Shaping a minibinder against phosphoribosyl-AMP cyclohydrolase

The surface of phosphoribosyl-AMP cyclohydrolase that this binder covers is mostly loops, with a few residues from strands and a helix. It mixes charged side chains, exposed backbone and nonpolar groups.

Target sequence: MSIKKTIVAGVGLSLMFSGAALGGGISEQAVIDAQERWGKGIVEIAALYANGGDYKARATDHIQKLYAYGDTDVMFKPTLAAEDQFRETFDEALRYFIGADGTEDSGFATKGWTQVRWENNGIYTGDKVAMAMGNYFFTDPDGKEVKVEYTFGYLKGADGNLKINLHHSSLPYSP

The binder has 78 residues and meets the target with its first two helices and the loop after them.

Starting sequence: NDGKTLEQRMKELRIKIYRLQGDNLVQTAEAIKKAGLTPGDSPEKILEAIIASPNTSPAFRAKAQEYLAQLRELLRQQ

The two are predicted to dock like this:
Amino acid sequence: MSIKKTIVAGVGLSLMFSGAALGGGISEQAVIDAQERWGKGIVEIAALYANGGDYKARATDHIQKLYAYGDTDVMFKPTLAAEDQFRETFDEALRYFIGADGTEDSGFATKGWTQVRWENNGIYTGDKVAMAMGNYFFTDPDGKEVKVEYTFGYLKGADGNLKINLHHSSLPYSP
Amino acid sequence: NDGKTLEQRMKELRIKIYRLQGDNLVQTAEAIKKAGLTPGDSPEKILEAIIASPNTSPAFRAKAQEYLAQLRELLRQQ
């Protein structure tokens, strides 16, 4: 059984207070919602790629909406990046997700993922910063999952939405 | 022969290996786990694990064998 502060936090407390009385920090539910938006984005990009749609525009929108590129530095080391290890720019992140011929980037988001399932180990929330660490599982077209470890850092954007400023992702250690 | 250095040929082969592993990520992760390896182990060891894994598809195994042979040849030239 995972320890899920998340499971408890949302339901009972909303009943106890008017929403207006709860102050302006980041909630655990906001982090969970950001995770779900990220996962849906990966699945939507993959579906557009498979169906001949404009997956590049969807990937551009995904990064623009969810990552803090252009607002602040983004620290991104994705799972499959070996040679260009850190994706410091928007374009480097985009190429990771959609691929580029002749490079190590085969397109993480173009591999037909049908679902992203989250298994949080911990979520920290403050007024302007949040962090989460745990596993996410990518389901391939055959219904098989790959387990990947994640760490996300978030900043509260000017519009109140969370933006990723830290993303580290790796396959698990397996002794 | 083609004007490329050994270093350039090794880099090009590593890119092919990384793309192959990424295109078959579920099977690669399974092979690493079954072999008791880590993702940071050498490409040679990871390719060997992929080839040995019963879950590796025939097409993936064939490419892994091709790239392992090429990798071993370039390593001999170092």
């Amino acid at each position: 059984m995972s320890i899920k502060k998340t499971i408890v936090a949302g339901v009972g407390l909303s009943l106890m207070f008017s929403g207006a009385a709860l102050g302006g920090g980041i909630s655990e539910q906001a982090v969970i919602d950001a995770q779900e938006r990220w996962g849906k984005g990966i699945v939507e990009i993959a579906a557009l790629y498979a169906n001949g749609g404009d997956y590049k525009a969807r990937a551009t929108d995904h990064i623009q909406k969810l990552y803090a590129y252009g607002d602040t530095d983004v620290m991104f080391k994705p799972t499959l990046a070996a040679e260009d290890q850190f994706r410091e720019t928007f374009d480097e992140a985009l190429r990771y997700f959609i691929g580029a011929d002749g490079t190590e980037d085969s397109g993480f988001a173009t591999k037909g993922w049908t679902q992203v399932r989250w298994e949080n180990n911990g979520i920290y929330t403050g007024d302007k910063v949040a962090m989460a660490m745990g596993n996410y599982f990518f389901t391939d077209p055959d219904g098989k999952e790959v387990k990947v470890e994640y760490t996300f850092g978030y900043l509260k954007g000017a519009d109140g939405n969370l933006k990723i400023n830290l993303h580290h992702s790796s396959l698990p250690y397996s002794p | 022969n083609d004007g490329k250095t050994l270093e350039q040929r090794m880099k090009e082969l590593r890119i092919k290996i990384y793309r192959l592993q990424g295109d078959n990520l579920v099977q690669t992760a399974e092979a690493i786990k079954k072999a008791g390896l880590t993702p940071g182990d050498s490409p040679e060891k990871i390719l060997e694990a992929i080839i040995a894994s019963p879950n590796t598809s025939p097409a993936f195994r064939a490419k892994a064998q091709e790239y392992l042979a090429q990798l071993r040849e370039l390593l001999r030239q170092q």

Every structure and effect on binding here is computed rather than measured, reflecting how a structure prediction model judges the interface. Each step makes substitutions in the parent, the best design so far. Residues of the target are labelled as such, and all others belong to the binder.

Step 1 makes L25F/E30D/P39E. In helix 2, L25 rests against target L80, W113, V146 and L171, while E30 grazes target K144. In the loop, P39 touches target L171. For binding, is this variant an upgrade or a downgrade?

Prediction: An upgrade, and it becomes the parent. F25 keeps the leucine's partners and adds target T79 and F108, E39 hydrogen-bonds to the backbone of target L171, and D30 makes no lasting contact. D23 loses its salt bridge to target K111. The larger ring plausibly fills the nonpolar pocket better, though no substitution can be credited alone.

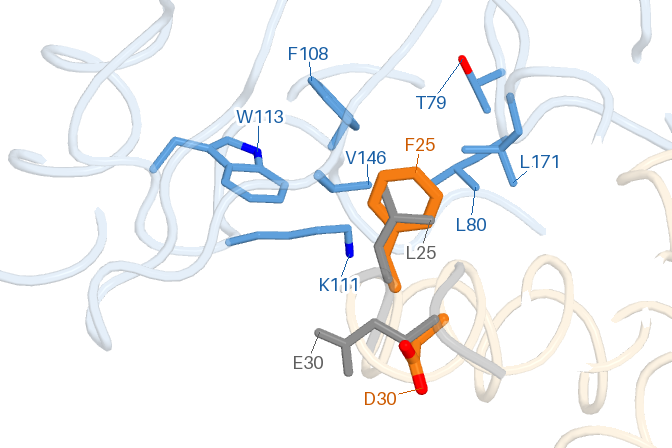
L25F and E30D near target F108, W113 and V146, with old side chains gray, new ones orange and target residues blue. Throughout, dashed lines are the polar contacts of just the one model drawn; the text follows the consensus of the predictions, so the two can differ.

Step 2 makes R19F/A29W/E39S. R19, in helix 1, hydrogen-bonds to the backbone of target A100, T103 and D105. A29, in helix 2, and E39 both touch target L171. Would ordering this variant give you a better binder?

Prediction: No, a far worse one, and the parent stays. The binder cannot be placed reliably on the target. Phenylalanine cannot supply arginine's hydrogen bonds, and tryptophan may crowd its site, so either could contribute.

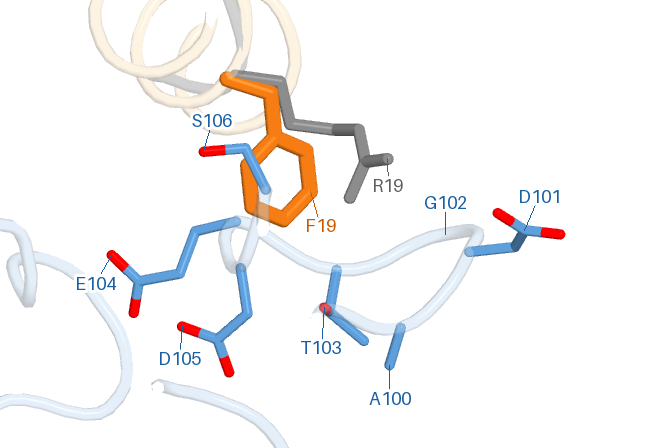
R19F laid onto the parent's pose, beside the target loop from A100 to S106.

Step 3 makes F25Y/E39K. F25 sits in the pocket around target F108 and W113, and E39 lies along target S170 and L171. Is this pair bad news for binding?

Prediction: Yes, binding suffers badly, and the pair is dropped. No trustworthy complex emerges. Burying a hydroxyl among nonpolar groups may be costly, but so may reversing the loop's charge.

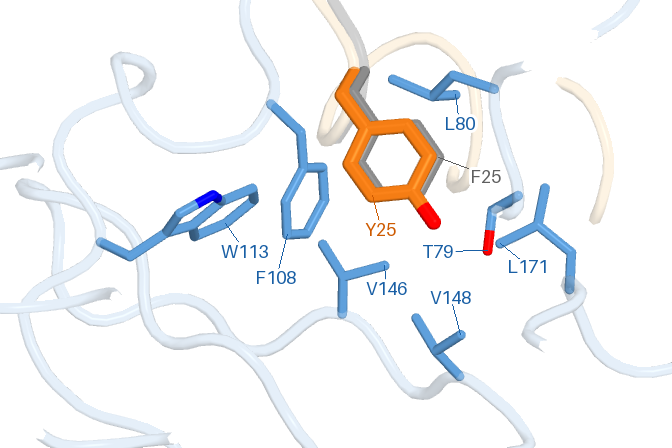
F25Y among target L80, F108, W113 and V146.

Step 4 makes Y18A/K34A/E39A. Y18, in helix 1, leans on target A82, E83 and E104. K34, in helix 2, has no regular partner, and E39 bonds to the backbone of target L171. Is this variant a stronger binder than the parent?

Prediction: No, about equivalent, so the parent stays. A18 and A39 only brush the target. Apparently neither the tyrosine nor the glutamate is essential here, despite their contacts.

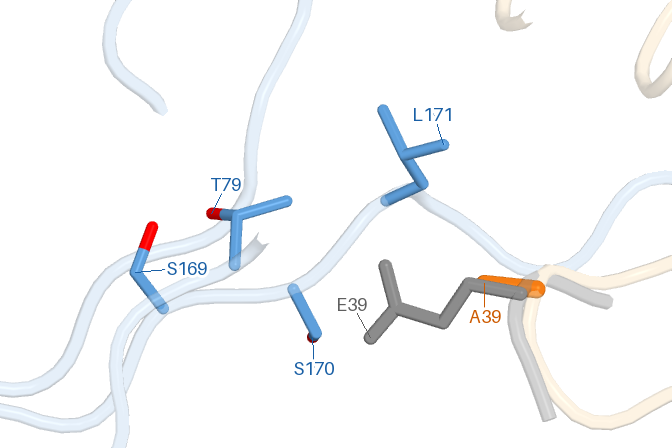
E39A beside target T79, S169, S170 and L171.

Step 5 makes D2K/G22Q. D2 lies in the opening loop without a steady contact, and G22, in helix 1, hydrogen-bonds through its backbone to target K111. Does the pair weaken or strengthen binding?

Prediction: It strengthens binding and is carried forward. Q22 hydrogen-bonds to target D105 and to the backbone of target L80, E104 and S106, while D23 gains bonds to target S106. K2 finds no partner. Glutamine's amide both donates and accepts hydrogen bonds, so its bridging of two target loops is the likely explanation, although the substitutions arrive together.

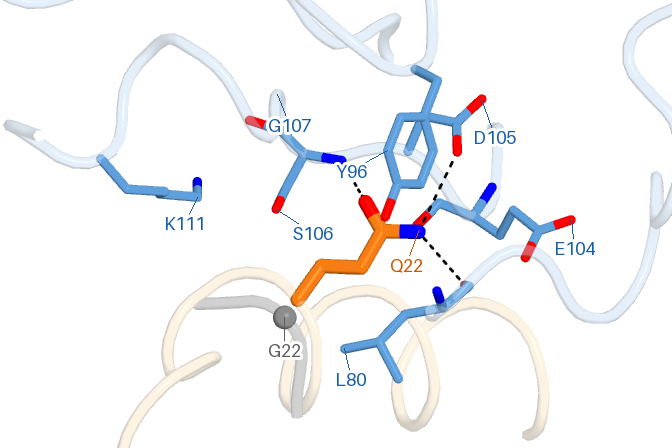
G22Q with target L80, E104, D105, S106 and K111.

Step 6 makes K34A alone, removing a helix 2 lysine that has no consistent contact with the target. What is the expected effect on binding?

Prediction: Essentially none, and the parent is kept. A34 does not engage the target either, which probably explains the indifference.

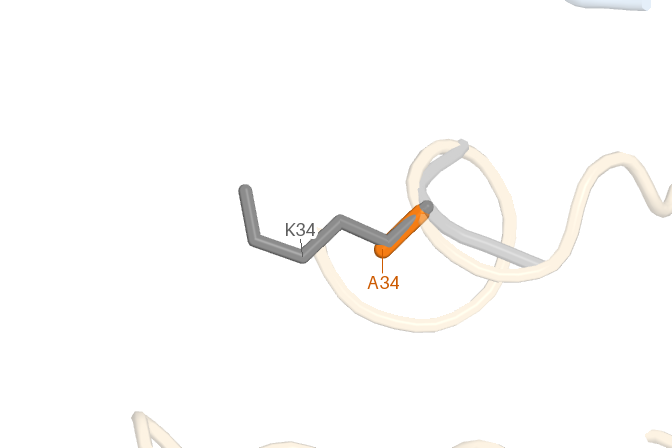
K34A, with no target residue near enough to draw.

Step 7 makes I15M/Q21N/Q22D, all in helix 1. I15 touches target T103, Q21 skims target L80, and Q22 bridges the target loops. Is this an upgrade or a downgrade for binding?

Prediction: A downgrade, so it is set aside. M15 adds contact with target E83, and N21 stays marginal. D22 bonds to target S106 and K111 but gives up the backbone of target L80 and E104, and brings a negative charge close to target D105. Shorter reach and repulsion are plausible causes.

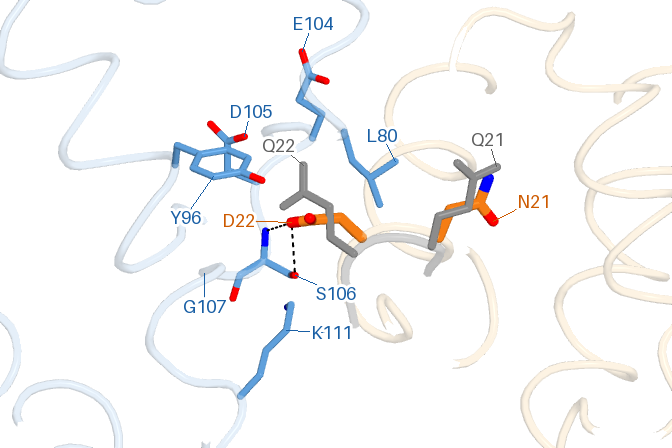
Q22D and Q21N near target L80, D105, S106 and K111.

Step 8 makes R14M/D23N/V26I. In this parent, R14 and D23 of helix 1 form salt bridges with target E83 and K111 respectively. V26, in helix 2, nestles against target W113, D140 and V146. Would ordering this variant get you a better binder?

Prediction: No, a much worse one, and it is discarded. Its position on the target is uncertain. Neutral side chains cannot keep those salt bridges, and isoleucine may be too bulky, but these effects cannot be separated.

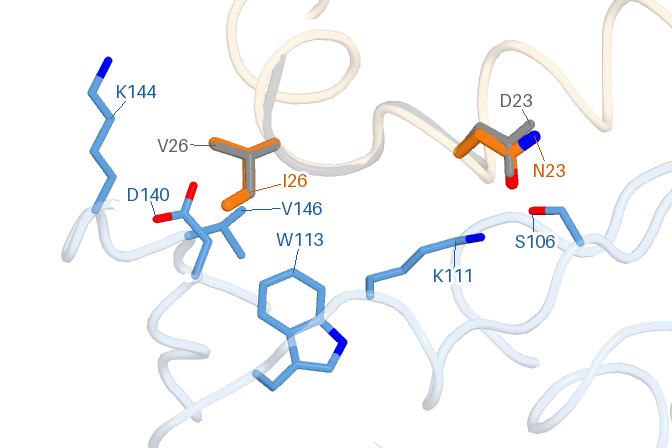
D23N and V26I laid onto the parent's pose, near target S106, K111, W113 and V146.

Step 9 makes I15R/I32V/E39Q. I15 rests on target T103, while I32, in helix 2, and E39 both contact target L171. Does this spell trouble for binding?

Prediction: Yes, binding falls sharply, and the parent stands. There is no dependable structure to explain why. Adding charge at one nonpolar contact and trimming another are both possible causes.

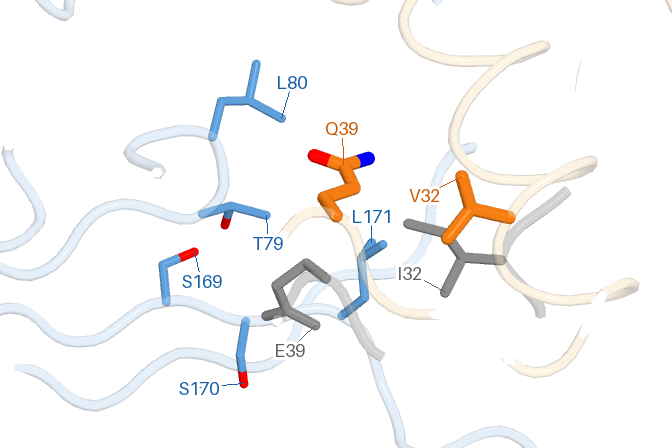
E39Q and I32V near target T79, L80, S170 and L171.

Step 10 makes Q21F, replacing a helix 1 glutamine that only just reaches target L80. Does this variant bind more strongly than the parent?

Prediction: Yes, more strongly, and it becomes the parent. F21 still hardly meets target L80. Nearby, Q22 shifts its packing from target L80 to target Y96, and R14 and D23 settle against target E83 and S106. The ring may act indirectly on how the helix sits, but its own contacts do not explain the gain.

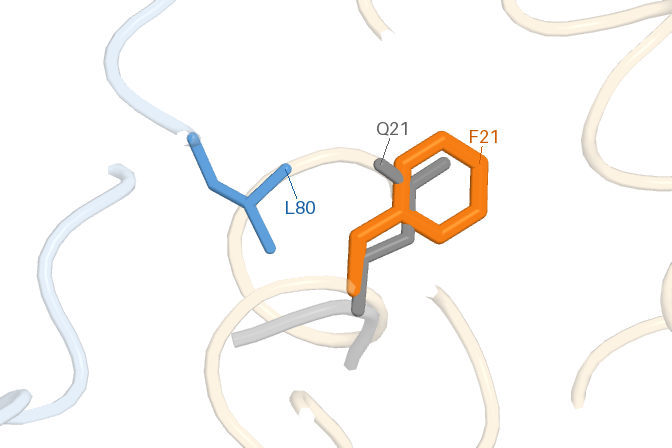
Q21F beside target L80.

Step 11 makes K33Q in helix 2, where the lysine lightly brushes target S174. Does it weaken or strengthen binding?

Prediction: Neither; binding is about steady, and K33 is retained. Q33 lies against target S174 and hydrogen-bonds to the backbone of target P172. A bond at the rim may do little more than replace one with water.

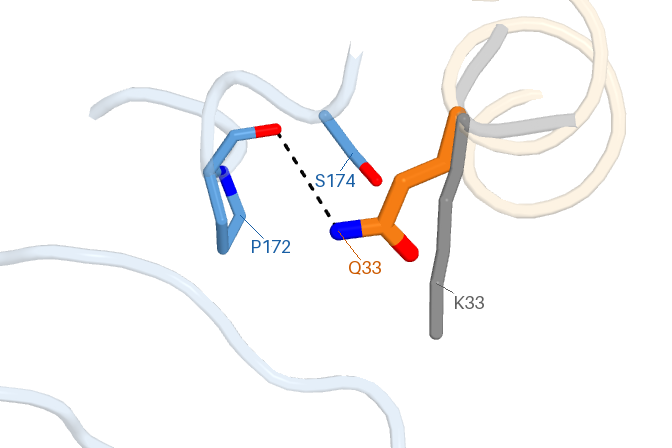
K33Q with target P172 and S174.

Step 12 makes R19K/Q22G/D30E. R19 and Q22 both hydrogen-bond to the backbone of the target loop spanning A100 to S106, while D30 has no steady partner. What effect on binding should you expect?

Prediction: Diminished binding, so the parent stays. K19 still touches target E104 and S106 but lacks arginine's backbone bonds, and G22 bonds only to target K111. D23 loses its salt bridge. E30 gains one with target K144, which apparently cannot offset these losses.

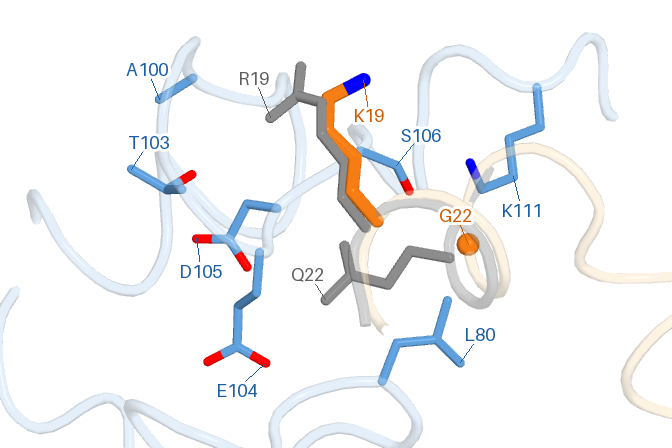
R19K and Q22G near target A100, T103, D105, S106 and K111.

Step 13 makes Y18F/R19F/Q22L. Y18 lies against target A82 and E83, and R19 and Q22 hold the backbone around target D105. Is the variant an upgrade or a downgrade as a binder?

Prediction: A large downgrade, and it is not kept. No convincing bound arrangement is found. The likely reason is that nonpolar side chains at positions 19 and 22 leave the target's backbone groups without hydrogen-bond partners.

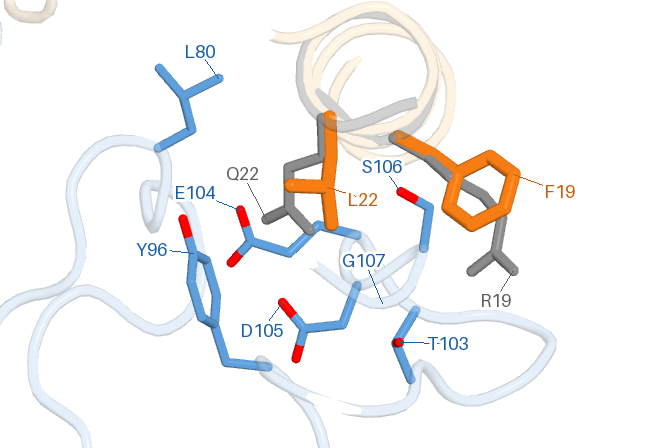
R19F and Q22L laid onto the parent's pose, near target L80, Y96, E104 and D105.

Step 14 makes R14H/R19T. R14 pairs with the charge of target E83, and R19 reaches the backbone of target A100, T103 and D105. Would this be a better binder to order?

Prediction: No, a worse one, and both arginines stay. H14 makes a hydrogen bond to target E83 in place of the salt bridge. T19 bonds to the backbone of target T103 and E104 but misses target A100 and D105. Shorter, largely neutral side chains seem only partial stand-ins on this acidic surface.

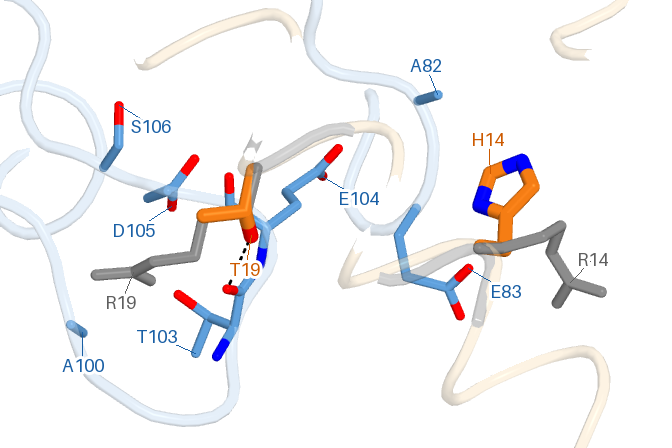
R19T and R14H with target E83, T103 and E104.

Step 15 makes R19Y alone, exchanging the arginine that bonds to the backbone of target A100, T103 and D105. Is that bad news for binding?

Prediction: Yes, binding suffers greatly, and the parent is unchanged. The variant has no reliable placement. This result isolates position 19, and suggests that a rigid ring with a hydroxyl cannot match arginine's flexible reach, charge and hydrogen-bond donors.

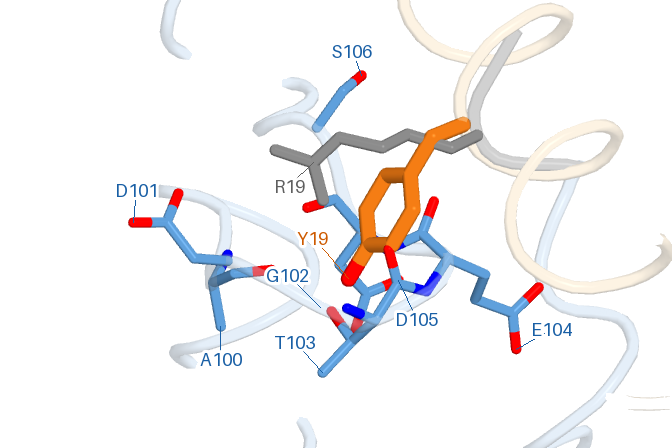
R19Y laid onto the parent's pose, beside target residues A100 to S106.

Step 16 makes Q22F alone. The glutamine touches target Y96 and hydrogen-bonds to target L80, E104, D105 and S106. Is the variant a stronger binder than its parent?

Prediction: No, weaker, so Q22 stays. F22 fits against target L80, Y96 and F108, but the glutamine's hydrogen bonds are gone. There appears to be room for a ring, yet nonpolar contact seems a poor trade for the polar network.

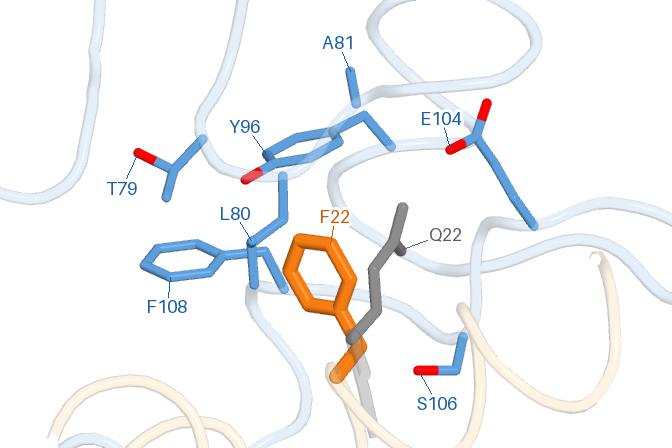
Q22F among target L80, Y96 and F108.

Step 17 makes Q22G/E39Q. Q22 links the target loops carrying L80 and D105, and E39 lies along target S170 and L171. Does the pair strengthen binding or weaken it?

Prediction: It weakens binding and is left behind. Q39 keeps the backbone bond to target L171 and adds one to target T79. G22 bonds only to target K111, and D23 loses contacts with target S106 and K111. Removing the glutamine at position 22 is the likelier cause.

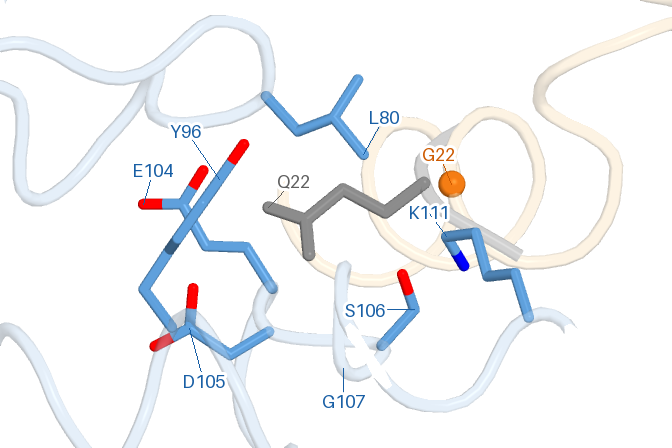
Q22G with target L80, D105, S106 and K111.

Step 18 makes D23N/A29E/E39I. D23 touches target S106 and forms a salt bridge with target K111, while A29 and E39 meet target L171. What is the expected effect on binding?

Prediction: Greatly diminished binding, and the parent stays. N23 makes a hydrogen bond in place of the salt bridge, E29 presses a charge against nonpolar target V146 and L171, and I39 trades its backbone bond for contact with target L80. Any of these may contribute.

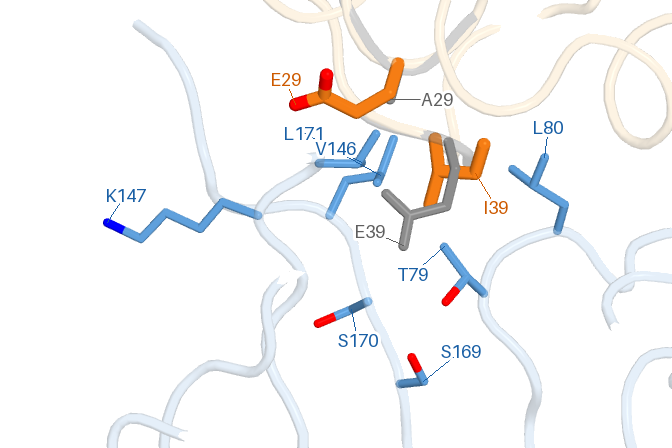
E39I and A29E near target L80, V146 and L171.

The best design overall comes from step 10. It carries D2K/Q21F/G22Q/L25F/E30D/P39E, has a confidently modelled interface, and is predicted to bind far better than the start.

Final sequence: NKGKTLEQRMKELRIKIYRLFQDNFVQTADAIKKAGLTEGDSPEKILEAIIASPNTSPAFRAKAQEYLAQLRELLRQQ

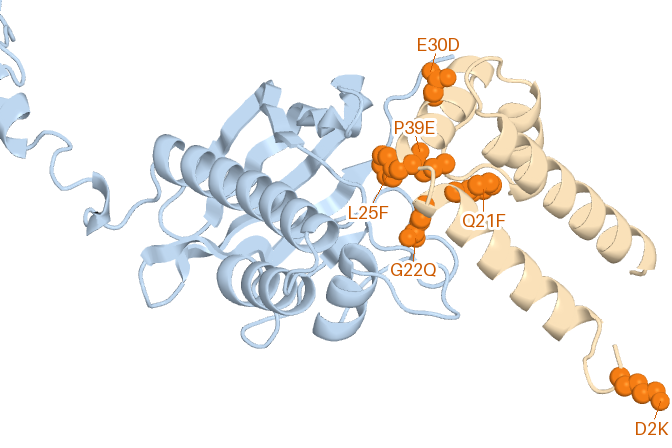
The whole final complex, with the target pale blue, the binder pale orange and side chains that differ from the start as orange spheres.

Along helix 1, the predictions favor long polar side chains that reach the target's loop backbone. Arginine at 19 and glutamine at 22 have the clearest support, since every variant that replaces either fares worse. They also favor phenylalanine at 21, for unclear reasons, and keeping R14 and D23 opposite target E83 and K111, though those charges are only changed alongside other residues.

Along helix 2, the favored designs put phenylalanine at 25 into the pocket around target F108 and W113, with compact nonpolar residues at 26, 29 and 32, again on evidence from combined substitutions. Positions 18, 33, 34 and 39 tolerate at least some change. The predictions argue against aromatic or shorter residues at 19 and against glycine, acidic or nonpolar residues at 22. More tentatively, they argue against polar or charged groups at 25 and 29, where the target offers a nonpolar surface.